Side-chain recognition between a minibinder and a cytidyltransferase-like protein

The surface covered by the binder was a largely nonpolar patch, formed by a loop running into an early helix and by a neighbouring loop and helix. It belonged to a cytidyltransferase-like domain-containing protein from Candidatus Magasanikbacteria. All structures and binding outcomes described here were computational predictions, and none came from an assay.

Target sequence: MSKKVLVFGTFDIVHAGHIHMLNEAKDYGDYLTVIVSRDDTAAQVKGNAPIYGENDRVEAVKALSIADKVRLGNLGEDKYQVIREEDPDIIGLGYDQVAFVDKLKENIKEGIEIVQLKAYKPEIYKSSKIKEQMRKEGKL

Starting binder, 71 residues: MSRRERWREELRRALVEELGLTEEEAEFIVDDMEAFGVDEEDAEEYVRLLERGDIRLAAIAYARLERRLRQ

Computed backbone of the complex, before any changes:
Amino acid sequence: MSKKVLVFGTFDIVHAGHIHMLNEAKDYGDYLTVIVSRDDTAAQVKGNAPIYGENDRVEAVKALSIADKVRLGNLGEDKYQVIREEDPDIIGLGYDQVAFVDKLKENIKEGIEIVQLKAYKPEIYKSSKIKEQMRKEGKL
Amino acid sequence: MSRRERWREELRRALVEELGLTEEEAEFIVDDMEAFGVDEEDAEEYVRLLERGDIRLAAIAYARLERRLRQ
């Protein structure tokens, strides 16, 4: 049975942190869906609208050719509706999203696995062979 | 101050002041570019794409630079 992975982000300006996160998320399953936040949702969370519009951000994420599906989040107040719609087996949360774990667990069906995706730091790439080995030993 | 330090700072300032990134987001991008070993010309082209609103092309350009380091 294939496993569906779901991740969230604003993806205002794509950088290596996003690429690393998406590749790690893809490795957890067989089908990766990325939910790109709507402009209104991102503005409420950060207090500022993203620099680029939600449809442009969706197209930028699609252009990476990592995800199997890219879509916008739901309109309206029910921010968990997209999870019911996509019905994932695994939700990957970035390091900066961990604060939402308890509320997320309260609002999704049982059986969905929540994993924390690794924080990206640029210095890791300069020492990548050594740090990648350490990650494999300390991951999971 | 070295040439590398000057272009890092110029890029960081452009990302924050011209594009409106947070200091934290700008730092991630600048550190990525340095880690990728990109030169000033590649960094300037990336910023131009962002300033024009060509973020699909900017994402493609960034991903190509990132892949160089993984190969």

Each mutant was made from the best design so far, called the parent, and compared with it. Residues belong to the binder unless marked as the target's.

R56Q+Y62H altered the fourth helix, where R56 lay against target E59 and Y62 against target H15 and A16. This form was predicted to perform worse than the parent. It could not be placed reliably, and either the lost positive charge or the smaller, more polar ring may have been responsible.

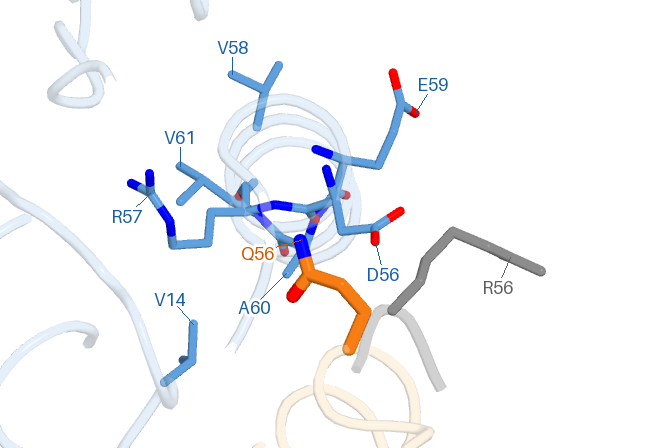
R56Q overlaid on the parent's pose near target E59, with the old side chain gray, the new one orange and target residues blue. In every panel, a dashed line is a polar contact in that particular model; the text counts only contacts that most of the models share.

I29K replaced a second-helix side chain that rested on target H15. Its predicted binding fell short of the parent's. No dependable pose emerged, perhaps because a charged amine was poorly suited to a close hydrophobic contact.

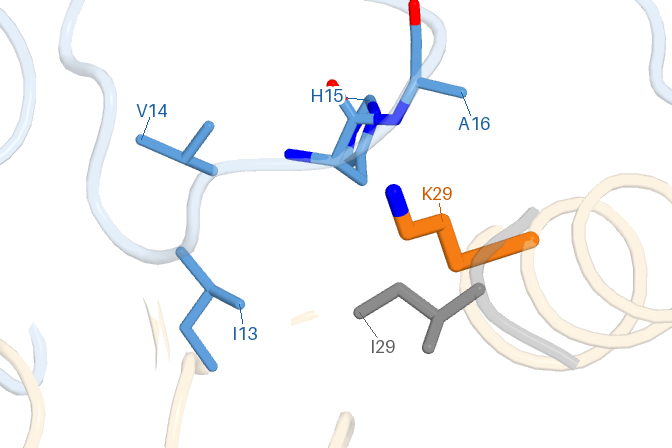
I29K overlaid on the parent's pose, with target I13, V14, H15 and A16.

D32Y+G53V changed an aspartate that touched target A16 and hydrogen-bonded to its backbone, and a loop glycine that grazed target Y52. The mutant performed worse than the parent in the prediction. Its position was uncertain; losing the hydrogen bond or stiffening the loop could each have contributed.

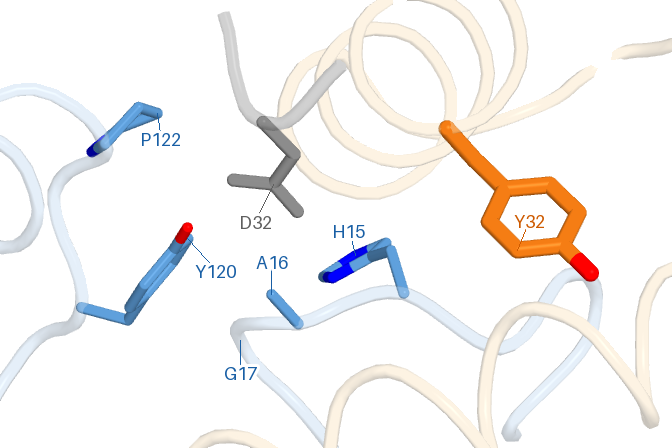
D32Y overlaid on the parent's pose, with target H15, A16 and G17.

A59W+E66F enlarged two fourth-helix residues, A59 against target V14 and A60, and E66 against target I19. Relative to the parent, predicted binding deteriorated. No reliable complex was found. Tryptophan may have overfilled the alanine's space, although the mutations were not tested apart.

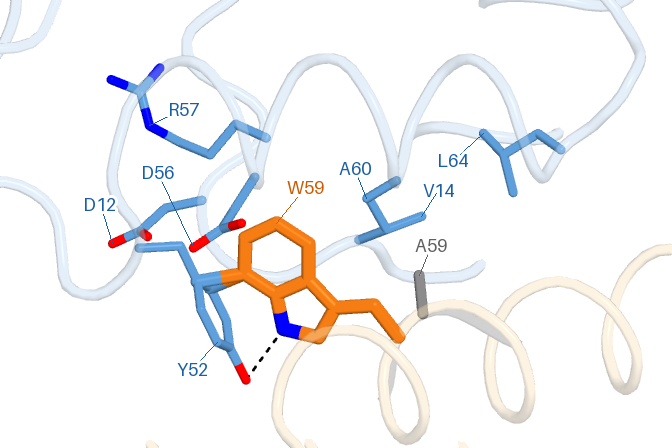
A59W among target V14, Y52, D56 and A60.

R56Y exchanged only the arginine beside target E59. The substitution reduced predicted affinity and left the pose unresolved. Both replacements tried here removed a positive charge next to a carboxylate, suggesting a useful attraction, though no salt bridge had been identified.

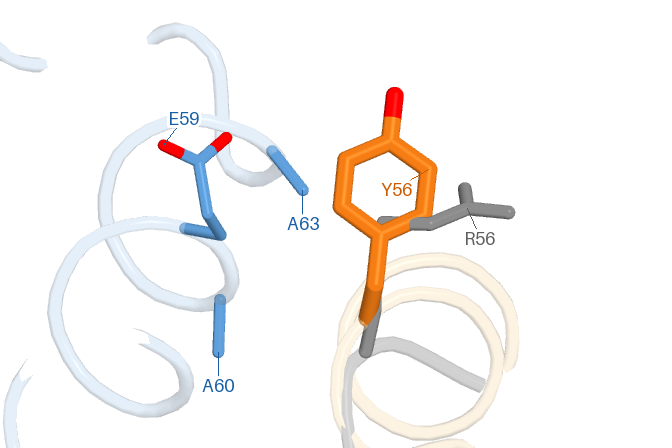
R56Y beside target E59, A60 and A63.

L21M changed a loop residue in contact with target I13. This form was predicted to perform on a par with the parent and was not retained. Methionine kept the contact, as might be expected of a flexible, nonpolar side chain close to leucine in size.

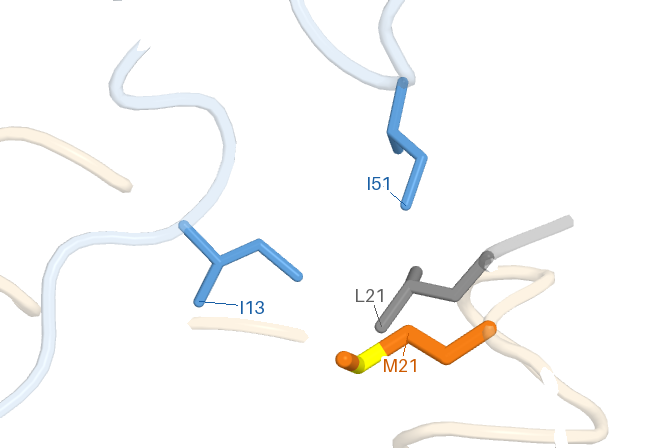
L21M with target I13 and I51.

F28I+Y62E combined a change at F28, which had no consistent target contact, with replacement of the ring lying on target H15 and A16. The mutant's computed binding underperformed the parent's, and its placement was uncertain. A carboxylate was plausibly a poor substitute for the ring, but F28I could also have mattered.

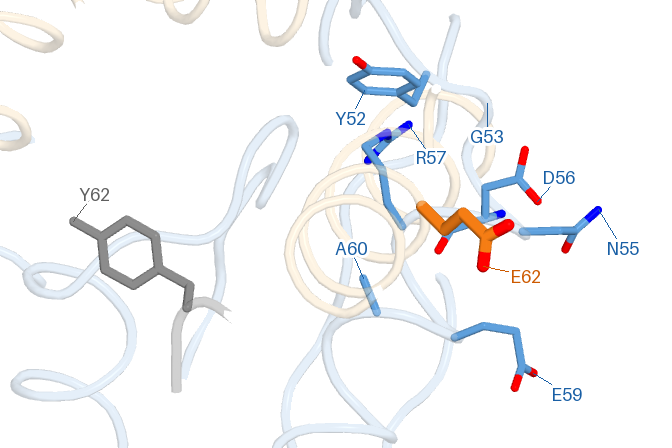
Y62E overlaid on the parent's pose, with target Y52, D56, E59 and A60.

Y62S removed that same ring from target H15 and A16, with no other change. The mutant was predicted to perform worse than the parent. It had no trustworthy pose, probably because serine was too small and polar to cover this surface.

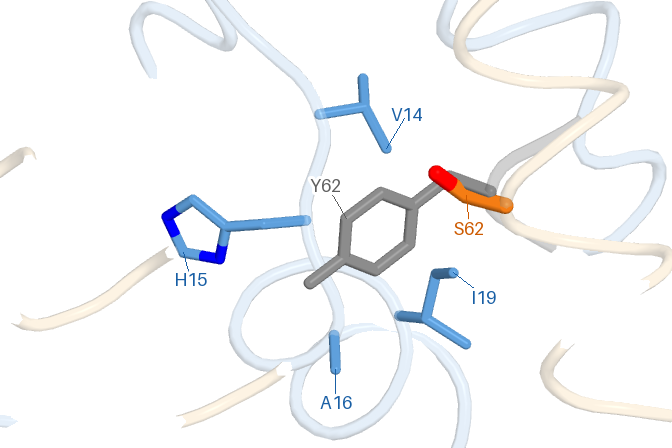
Y62S overlaid on the parent's pose, with target V14, H15, A16 and I19.

F36M+Y62F changed F36, which met target A16 from the second helix, and deleted the hydroxyl of Y62 at target H15 and A16. Predicted binding improved greatly, and this mutant became the parent. M36 only brushed target A16, whereas F62 contacted target V14, H15, A16 and I19. Elsewhere, E24 met target K129, while R8 and R12 approached the like charges of target K131 and R135. A wholly nonpolar ring may have seated better, but this pair alone could not assign the credit.

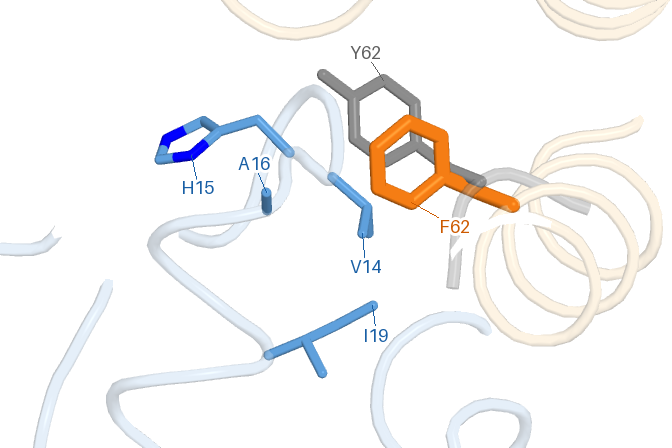
Y62F with target V14, H15, A16 and I19, the old binder overlaid on the new pose.

L21W enlarged the loop leucine, which now touched target I13 and I51. The substitution sharply reduced predicted affinity, and no credible pose remained. Since methionine had been tolerated, the bulk and rigidity of the indole were the likely difficulty.

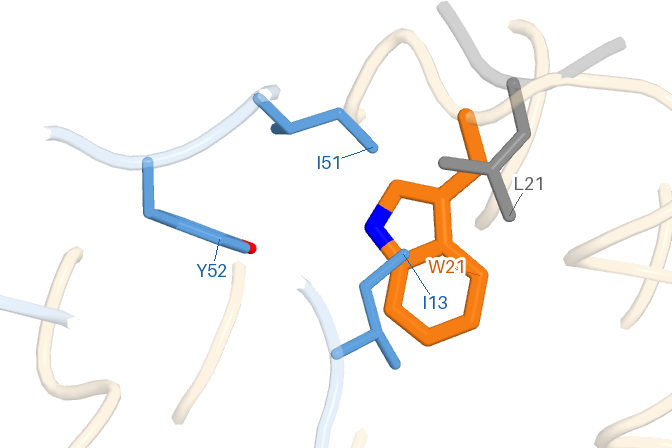
L21W beside target I13, I51 and Y52.

L19Y altered a first-helix residue in slight contact with target I13, I51 and Y52. This form was predicted to perform far worse than the parent. It could not be positioned with confidence. Such light contacts did not explain the result, though tyrosine may have disturbed the binder's own packing.

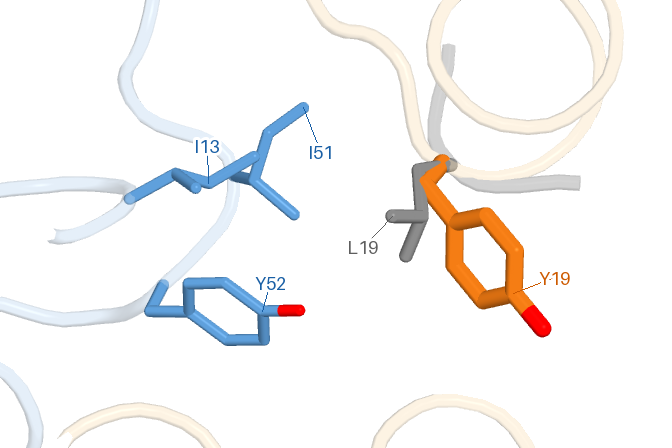
L19Y overlaid on the parent's pose, with target I13, I51 and Y52.

A35Y replaced a small second-helix residue that touched target I124. Its predicted binding outperformed the parent's, and it became the new parent, keeping M36 and F62. The pose shifted, with Y35 lying against target Y120 and P122, partners well suited to an aromatic ring. M36 and E66 both reached target Y125, E66 with a hydrogen bond. The E24 contact disappeared, as did the like-charge approaches of R8 and R12, so the gain may have reflected both added packing and reduced repulsion.

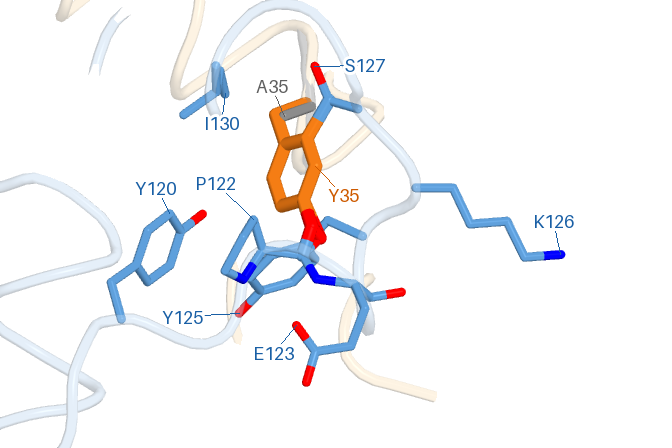
A35Y with target Y120, P122 and Y125, the old binder overlaid on the new pose.

F62W enlarged the ring set among target V14, H15, A16 and I19. In the prediction, the mutant performed far worse than the parent. No convincing pose was obtained, suggesting that the site could not accommodate a fused double ring.

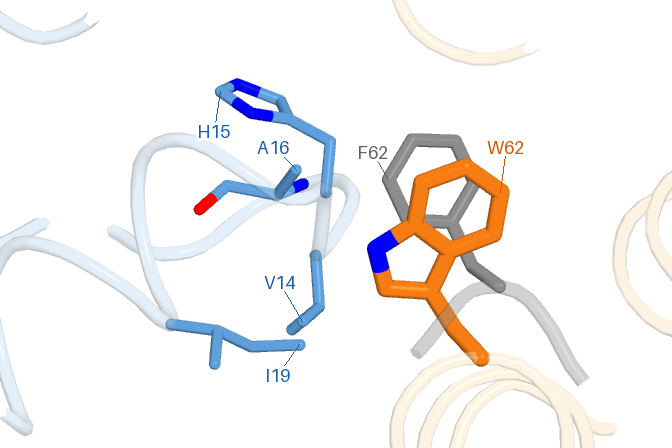
F62W with target V14, H15, A16 and I19.

E25Q+F28I changed two second-helix residues, E25 at the fringe of target N48 and F28, which by now rested on target H15. Predicted binding deteriorated greatly relative to the parent. Q25 skimmed target D12 and I28 still met target H15, but D32 lost contact with that histidine and M36 left target A16 and Y125. The helix seemed less well seated, through either mutation or both.

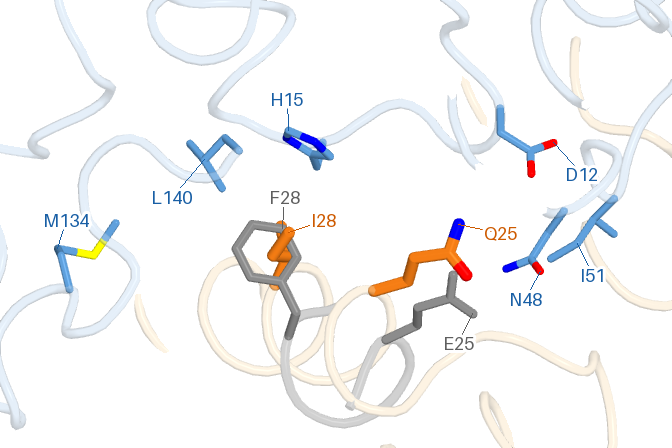
E25Q+F28I with target D12, H15, N48 and I51.

I60E+L69A altered the fourth helix, where I60 lay against target A63 and L69 lightly touched target Y125. The substitutions greatly reduced predicted affinity. E60 remained at target A63, while A69 made no lasting contact. Again D32 parted from target H15, and M36 from target A16 and Y125. A charge against a methyl group and a shortened hydrophobic side chain were both possible causes.

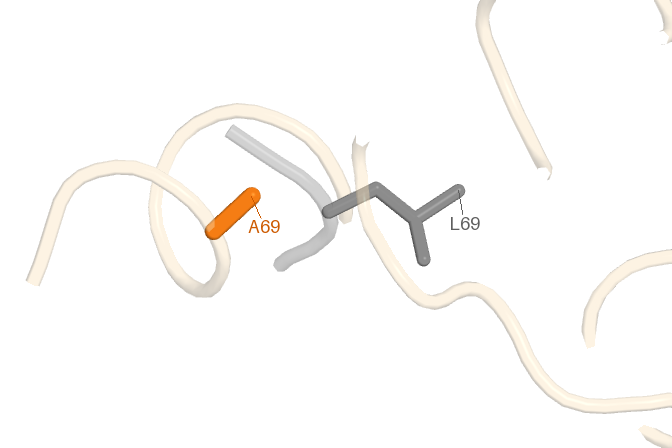
L69A, with no target residue close enough to be drawn.

F62Y restored the hydroxyl to the ring contacting target V14, H15, A16 and I19. This form was predicted to perform far worse than the parent. Y62 kept target H15 and A16 but lost V14 and I19. Although F28 gained target G17, Y120 and P122, L21 lost target I51, I29 lost target I13, and D32 lost target H15. The hydroxyl apparently kept the ring from settling into the site. This single reversal supported a real contribution from Y62F in the earlier pair, leaving that of F36M unknown.

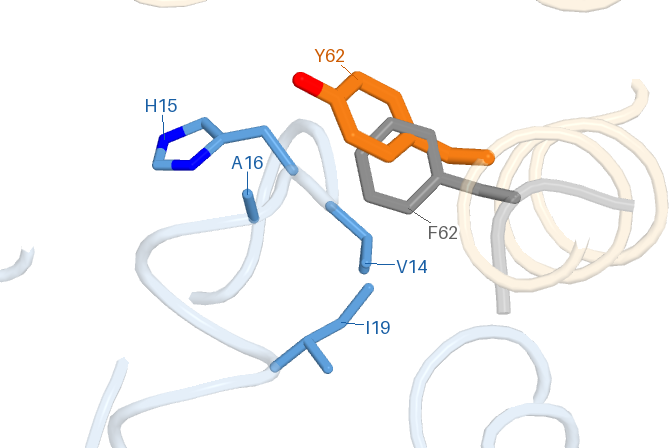
F62Y with target V14, H15, A16 and I19.

The best design overall carried A35Y+F36M+Y62F. It was predicted to bind far better than the starting binder, with a confidently modelled interface.

Final binder: MSRRERWREELRRALVEELGLTEEEAEFIVDDMEYMGVDEEDAEEYVRLLERGDIRLAAIAFARLERRLRQ

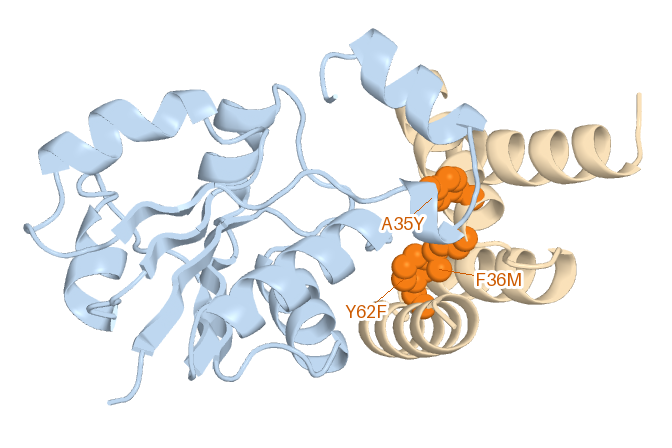
The final complex, with the target pale blue, the binder pale orange and the side chains that differ from the start as orange spheres.

The predictions favored an interface centred on phenylalanine at position 62, against target V14, H15, A16 and I19; tyrosine and tryptophan were disfavored there, and serine fared worse even than tyrosine. They also favored tyrosine over alanine at 35, reaching target Y120 and P122, and a medium-sized nonpolar residue at 21, beside target I13 and I51. Around these lay the hydrophobic contacts of F28 and I29 with target H15, M36 with target A16 and Y125, and A59 and I60 with target A60 and A63. Hydrogen bonds joined D32 to the backbone of target A16, Y46 to that of target V14, and E66 to target Y125. I55 and L50 met target Y52, L50 also through a backbone hydrogen bond, although Y46, L50 and I55 were never varied. The predictions argued against tyrosine at 19 or 56, tryptophan at 21 and lysine at 29 and, less certainly because the mutations were paired, against bulk at 59, charge at 60 and loss of the aspartate at 32.